# Shaping a minibinder against 3-oxoacyl-ACP reductase

The starting design is a 69-residue minibinder that lays a strand and a helix against its target, an alphaproteobacterial 3-oxoacyl-ACP reductase (possibly one domain of it). All structures here are computed, and so is every verdict on whether binding rises, falls or holds.

Target sequence: MIGLTRTLAREFGPDRIRVNAIAPGWVLTERQKKLWVTPESLAAHLSRQCLPDPIEPADMAGAVLFLASAASRMMTSQTLILDGGYISS

Starting design: GSRLILVEVDNPKEKDKNGRNLSLILFKLPPPPPPPPGPEDAEEIGEELIKEVKKLDPDARVRFYLLDQ

Here is the predicted structure of the unmutated complex.
């Protein structure tokens, strides 16, 4: 079945409204830092990322602006993965 | 908890002569490994994202909505 991103892109395409998705990895929030993140749980997750830093909400902003800009004008129905190179296997 | 955030961007500086630059971006938060994201985490991500987008482009008109099941 066609996913939500693809369905919306098809619905809104005739109006020149583009619809794309971002699939982030683990986005570390301030709430998570306060409530239950430990050095051990963070290190375990980061050991599976190619990039050594946790992903934060700010790391998404550039991708949002790219997808909203003319630089991506022919991109619709696509998913950008922003997970620091997370390897689950 | 909410795992889907819809972000709407309308950037007037990016509009062409006869078009619009409205864009919809779905954030598909992953299923948890521990710890799982909750509705408060999705709200924080949306709020911080909007703030950072406006730092990079103050003219962007950006809103977000939590799409909860």
């Amino acid at each position: 079945m066609i996913g939500l991103t693809r369905t919306l892109a098809r619905e809104f395409g005739p109006d020149r409204i583009r619809v794309n998705a971002i699939a982030p990895g683990w986005v570390l929030t301030e709430r998570q830092k306060k409530l239950w993140v430990t050095p051990e749980s963070l290190a375990a997750h980061l050991s599976r990322q190619c990039l050594p830093d946790p992903i934060e909400p700010a790391d998404m902003a550039g991708a949002v602006l790219f997808l909203a800009s003319a630089a991506s004008r022919m991109m619709t129905s696509q998913t950008l993965i922003l997970d620091g190179g997370y390897i689950s296997s | 908890g909410s795992r889907l955030i819809l972000v709407e961007v309308d950037n007037p500086k990016e509009k062409d002569k006869n078009g619009r630059n409205l864009s919809l971006i779905l954030f598909k938060l992953p299923p948890p490994p521990p710890p799982p994201p909750g509705p408060e985490d999705a709200e924080e991500i949306g709020e911080e994202l909007i703030k950072e987008v406006k730092k990079l482009d103050p003219d962007a008109r950006v809103r977000f909505y939590l799409l909860d099941q």

The binder's second strand pairs with a target strand through backbone hydrogen bonds from L24, L26 and K28. Its second helix presents L49, V53 and L56 to a hydrophobic stretch around target M60 to L65, while the helix's acidic beginning meets target T29 to Q32. Each mutant is built on the current lead and compared with it. Residues belong to the binder unless marked as the target's.

## The paired strand

Problem: What happens when L22V+L24M in the strand join D57N in the loop after the second helix?

Solution: The mutant is predicted to diminish binding and is dropped. Originally, L22 and L24 cover target I17, L24 also reaches target F12 and V19, and D57 touches target L65. The mutant has no reliable modelled position, so the responsible substitution cannot be identified.

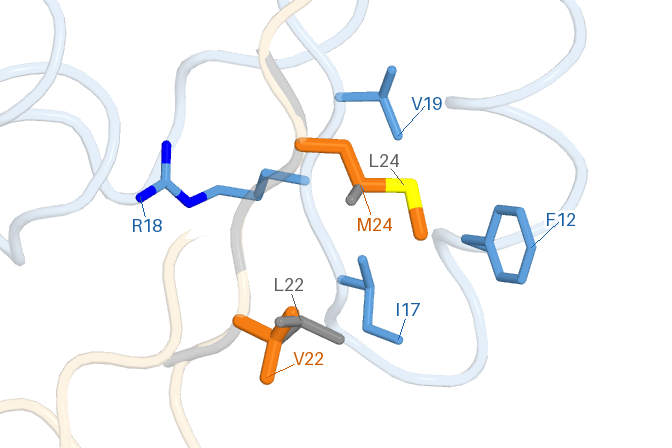
L24M and L22V near target F12, I17, R18 and V19, with old side chains gray, new ones orange and target residues blue. Only one of the repeated predictions is pictured each time, with dashes for its possible hydrogen bonds; some don't hold up in repeat predictions, and the text doesn't count them.

Problem: How does the strand respond to L22F+L26F+F27R?

Solution: This mutant scores below the starting design, which remains the lead. L26 normally rests against target L4, T5 and A21, and F27 against target I22, M60 and V64. Added bulk or a charge among nonpolar groups could be costly, but the modelled complex is too uncertain to tell.

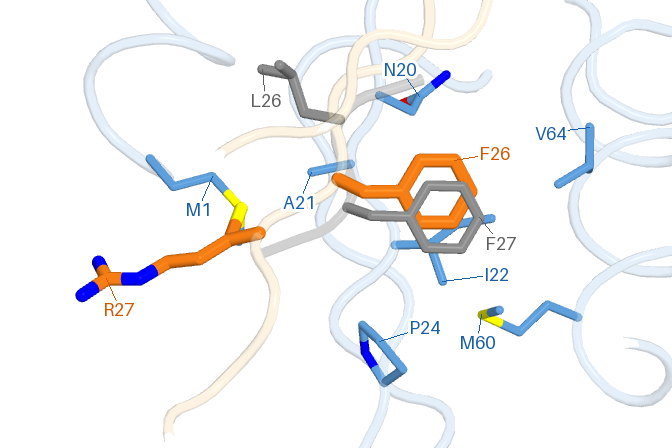
L26F and F27R near target A21, I22, P24, M60 and V64.

## Where helix and strand meet the target

Problem: What does I45V do in the second helix?

Solution: It is expected to enhance affinity and becomes the current lead. Isoleucine touches target V27 and T29; valine, one carbon smaller, keeps only V27. Neighbouring E44 gains a hydrogen bond to target T29 and packing with target R31, though E44 and D41 lose contacts with target E30 and Q32, respectively. The smaller residue may let the helix settle more comfortably.

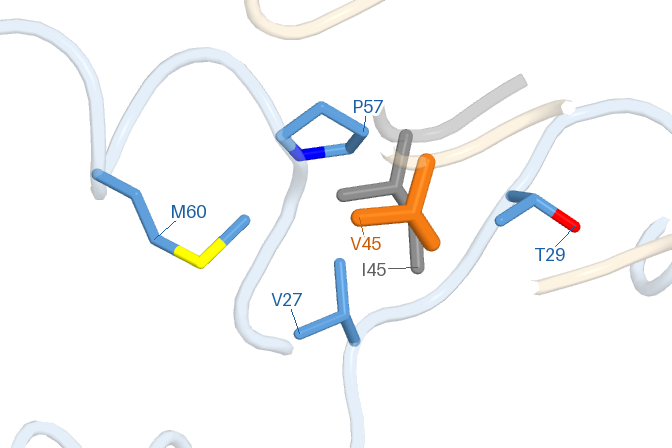
I45V beside target V27, T29, P57 and M60.

Problem: And valine in the strand, with L26V?

Solution: Here the prediction is diminished binding, so leucine stays. Valine preserves the backbone hydrogen bonds to target N20 and I22 and the contact with target A21, but loses target L4 and T5. The position apparently needs enough length to reach that target helix.

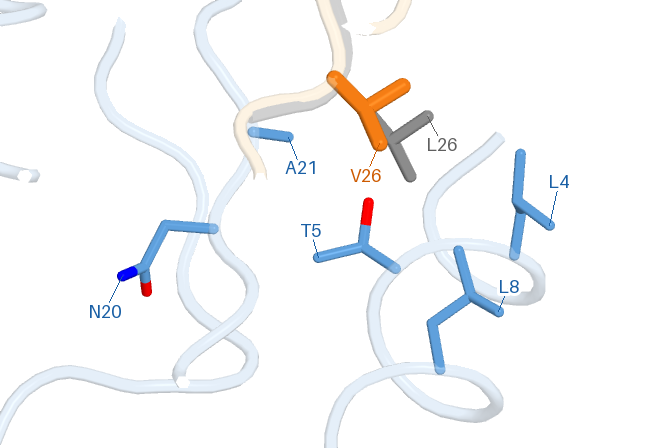
L26V beside target L4, T5, L8, N20 and A21.

Problem: What follows from S23D, earlier in the strand?

Solution: Affinity is expected to fall, and the lead is unchanged. S23 hydrogen-bonds to the backbone of target L67 and touches target A68. Aspartate lacks serine's hydroxyl donor, which might matter in this setting, but no dependable structure emerges to test the idea.

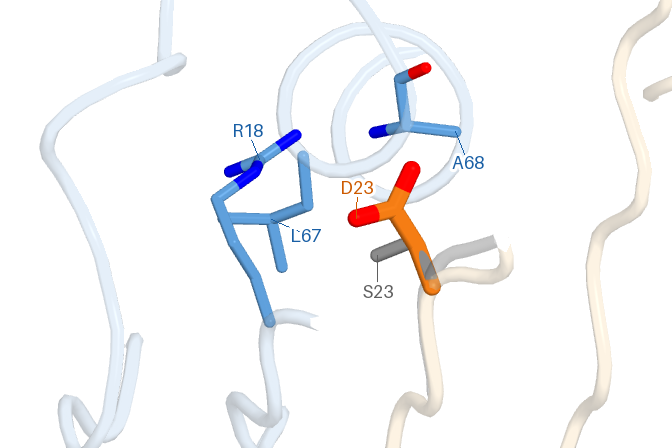
S23D near target R18, L67 and A68.

## The face of the second helix

Problem: How does G38D+E48I+E52D, spanning this helix and the preceding loop, compare?

Solution: It scores below the current lead and is set aside. G38 only grazes target W36, whereas D38 forms a salt bridge with target R31. Positions 48 and 52 still touch target P57 and A58, but E44 loses its hydrogen bond to target T29 and its packing with R31. A new salt bridge does not guarantee a net gain.

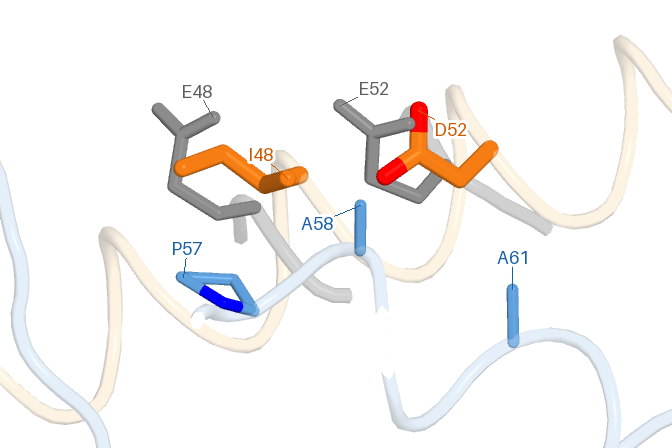
E52D and E48I beside target P57, A58 and A61.

Problem: What about L56T, at the helix's far end?

Solution: The substitution is predicted to diminish binding and is not kept. Leucine covers target A61 and L65. Threonine is shorter, more polar and less suited to helices, all plausible costs, although the mutant's placement is unresolved.

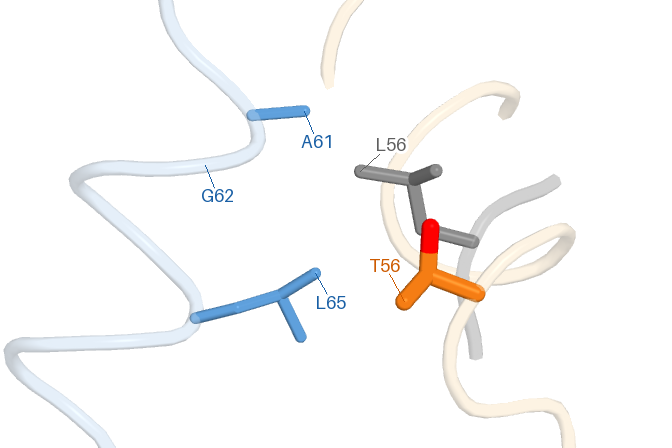
L56T near target A61, G62 and L65.

Problem: One turn earlier, what is the effect of E52I?

Solution: Reduced affinity is expected, so glutamate remains. E52 lies against target A58, and with isoleucine the binder cannot be placed with confidence. Contacts offer no explanation, but a hydrophobic neighbour evidently does not guarantee that a hydrophobic replacement helps.

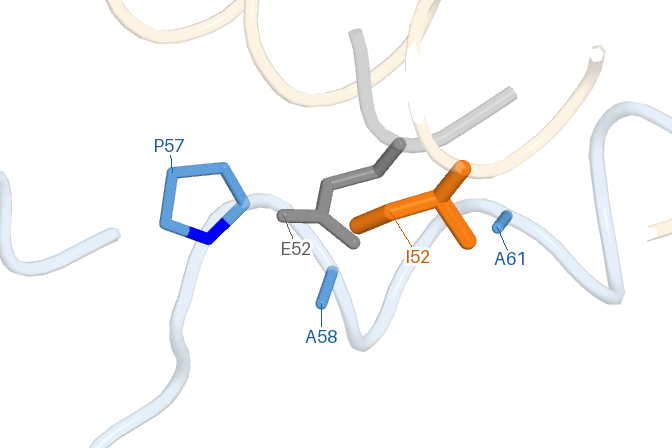
E52I near target P57, A58 and A61.

## The strand and its flanking loops

Problem: What comes of R20N in the loop before the strand, together with L24I+F27I within it?

Solution: The combination is predicted to boost binding and takes over as lead. R20 has no stable partner, but N20 hydrogen-bonds to the backbone of target D15. I24 keeps the strand pairing and target I17 and V19, giving up target F12. I27 keeps target I22, P24 and M60, giving up target V64, while L29 gains target V27. Isoleucine's branched side chain favors strands, which may help, though no substitution is isolated.

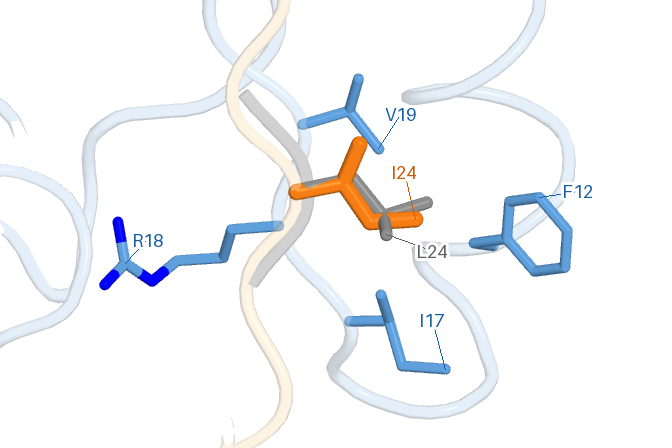
L24I beside target F12, I17, R18 and V19.

Problem: Just past the strand, what does P30F do?

Solution: It scores above the current lead and replaces it. Proline rests on target P24 and G25, while phenylalanine merely brushes P24, and P32 now meets target W26. Hydrogen bonds from S23, K28 and D41 to target L67, I22 and Q32 disappear. These contacts do not readily explain the gain; removing a rigid proline may let the loop rearrange.

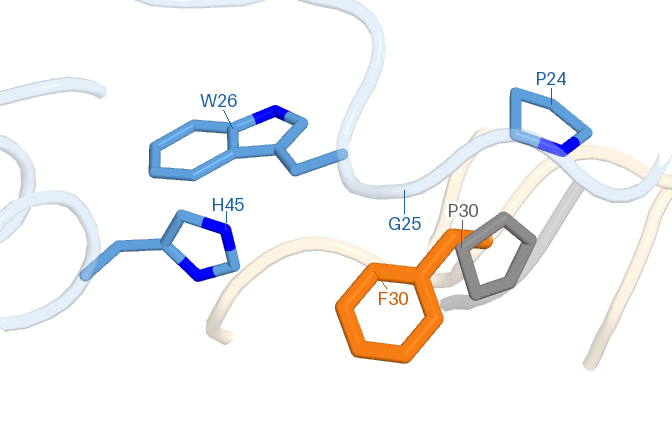
P30F beside target P24, G25, W26 and H45.

Problem: How does K28I at the strand's end fare with L56S+D57R at the helix's end?

Solution: This mutant is expected to reduce affinity and is discarded. I28 keeps target M1 and restores the backbone hydrogen bond to target I22, and R57 keeps target L65. However, S56 loses target A61, and E44 approaches the like-charged target E30. A cost at position 56 would agree with L56T, but the causes are not separated.

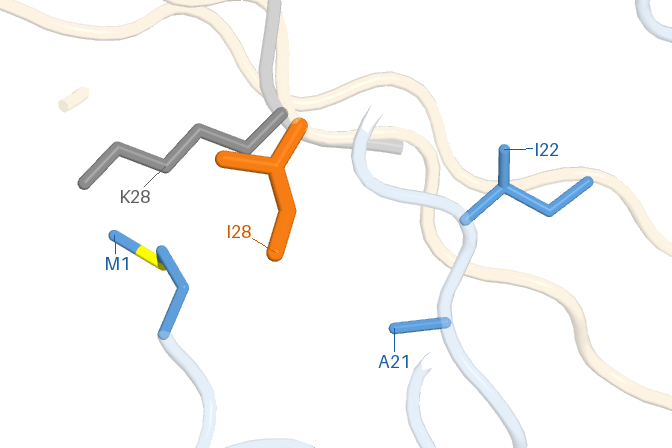
K28I beside target M1, A21 and I22.

## The helices and loops around the strand

Problem: What results from F30H in the loop plus E48F+L49Y+V53F in the second helix?

Solution: It scores far below the current lead, which stands. In the lead, F30 skims target P24, E48 touches target P57, and L49 and V53 share target A61 and V64. Aromatic rings may overcrowd this close helix contact, though there is no trustworthy model of the mutant to confirm it.

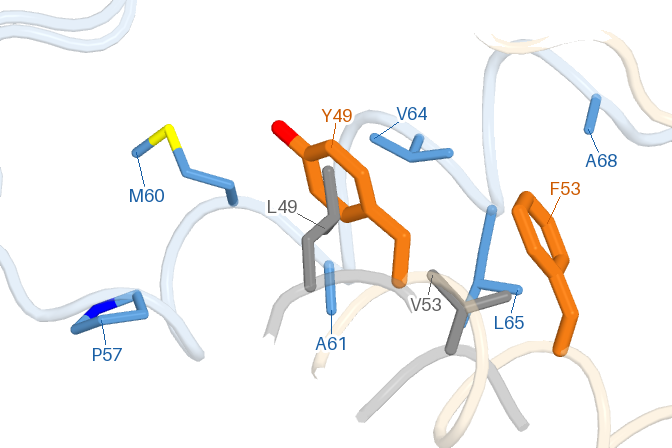
L49Y and V53F near target M60, A61, V64 and L65.

Problem: What about N18T+N21K+S23D+P35Q, running from the first helix to the proline-rich loop?

Solution: Together they are predicted to boost binding, and all are carried forward. Positions 18 and 21 lack steady contacts in the preceding lead; now T18 meets target A70 and K21 forms a backbone hydrogen bond with target R16. D23 retains target A68 and adds a salt bridge to target R18, while Q35 keeps target W36. L22 also pairs with the R18 backbone, extending the shared sheet.

S23D alone scored below an earlier lead, so its effect may depend on its surroundings: the serine's hydrogen bond was already gone this time. The accompanying substitutions could also account for the gain.

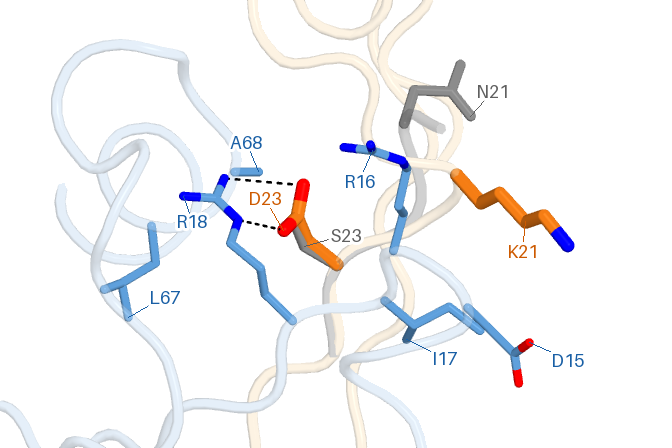
S23D and N21K beside target R16, I17, R18 and A68.

Problem: How does K17R+I27V+F30W+L49I, spread over both helices, strand and loop, compare?

Solution: Binding is predicted to diminish, so none is retained. R17 keeps target A70, and V27 trades target M60 for I22. In the current lead, F30 nestles against target G25, W26, H45 and Y86, but tryptophan only grazes target P24 and G25. I49 keeps target M60 while losing A61 and V64. Either loss of packing could contribute.

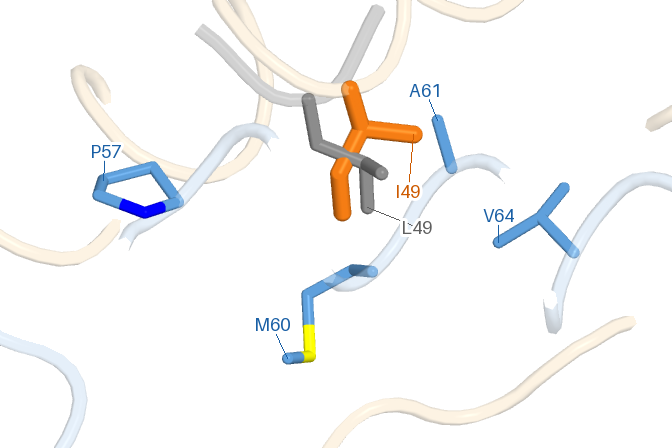
L49I beside target P57, M60, A61 and V64.

## Along the strand and beside target R31

Problem: What does L22Y do at the start of the strand?

Solution: Predicted binding is essentially unchanged, and the lead keeps leucine. Tyrosine still lies against target I17, though the backbone hydrogen bond to target R18 is lost. The position seems to accommodate a ring without profiting from it.

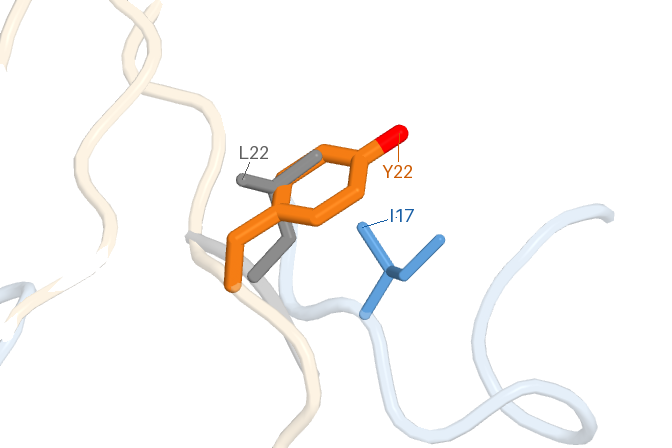
L22Y beside target I17.

Problem: And E40A, at the start of the second helix?

Solution: It scores level with the current lead and is not adopted. Alanine touches target R31 just as glutamate does. E40 makes no salt bridge there, which probably explains why its charge is dispensable.

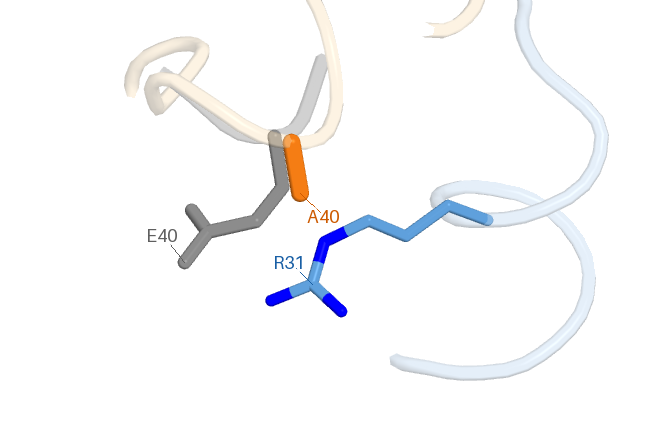
E40A beside target R31.

Problem: What happens when K28G removes a side chain from the strand?

Solution: Affinity is expected to hold steady, and the lead stays. The lysine's contact with target M1 vanishes, while the backbone hydrogen bond to target I22 returns. The two may offset each other, or both may matter little.

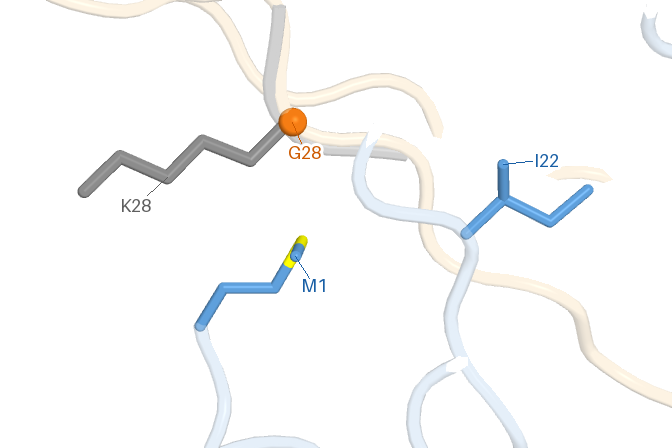
K28G beside target M1 and I22.

Problem: How does the strand take L22Y+I25V+L26I?

Solution: The mutant scores about the same as the lead, which is retained. Y22 behaves as before, V25 exchanges target A21 for V64, and K28 regains its pairing with target I22. I26 loses target T5 but, unlike V26, still reaches target L4, which may be why it is tolerated.

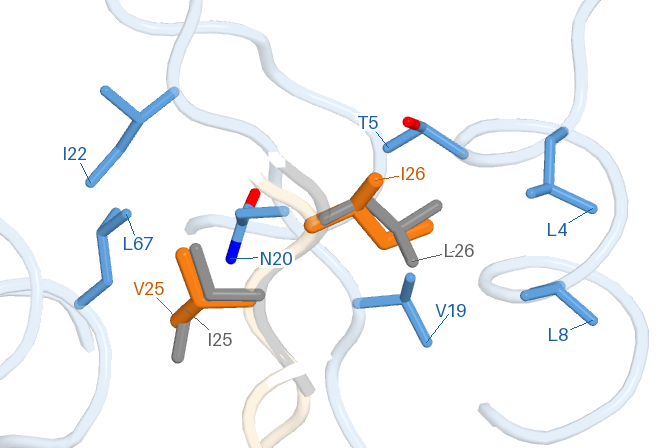
L26I and I25V beside target L4, T5, N20, I22 and L67.

## The whole interface

The best design carries N18T+R20N+N21K+S23D+L24I+F27I+P30F+P35Q+I45V. It scores far above the start, with a confidently predicted interface.

Final design: GSRLILVEVDNPKEKDKTGNKLDIILIKLFPPPPQPPGPEDAEEVGEELIKEVKKLDPDARVRFYLLDQ

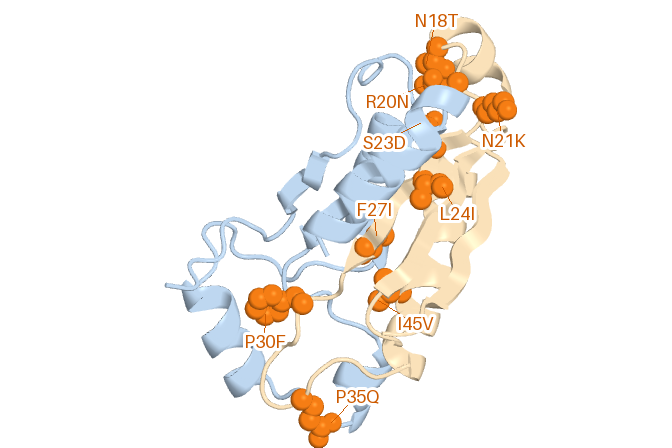
The final complex, with the target pale blue, the binder pale orange and side chains that differ from the start as orange spheres.

The predictions favor a binder whose backbone, from K21 to L26, pairs along target R16 to I22. Positions 24 to 27 suit aliphatic side chains, with position 26 long enough to reach target L4. Aspartate at 23 can pair with target R18, although it appears in an improvement only alongside other substitutions. Beyond the strand, phenylalanine at 30 is favored over proline and ends up near target W26, H45 and Y86.

On the second helix, the favored pattern is a compact valine at 45, with L49, V53 and L56 covering target M60, A61, V64 and L65. D41 and E44 supply polar contacts with target T29 to R31. Positions 22, 28 and 40 appear more forgiving.

The predictions argue against valine at 26, small polar residues at 56, isoleucine at 52, and loading the helix face with aromatic rings all at once.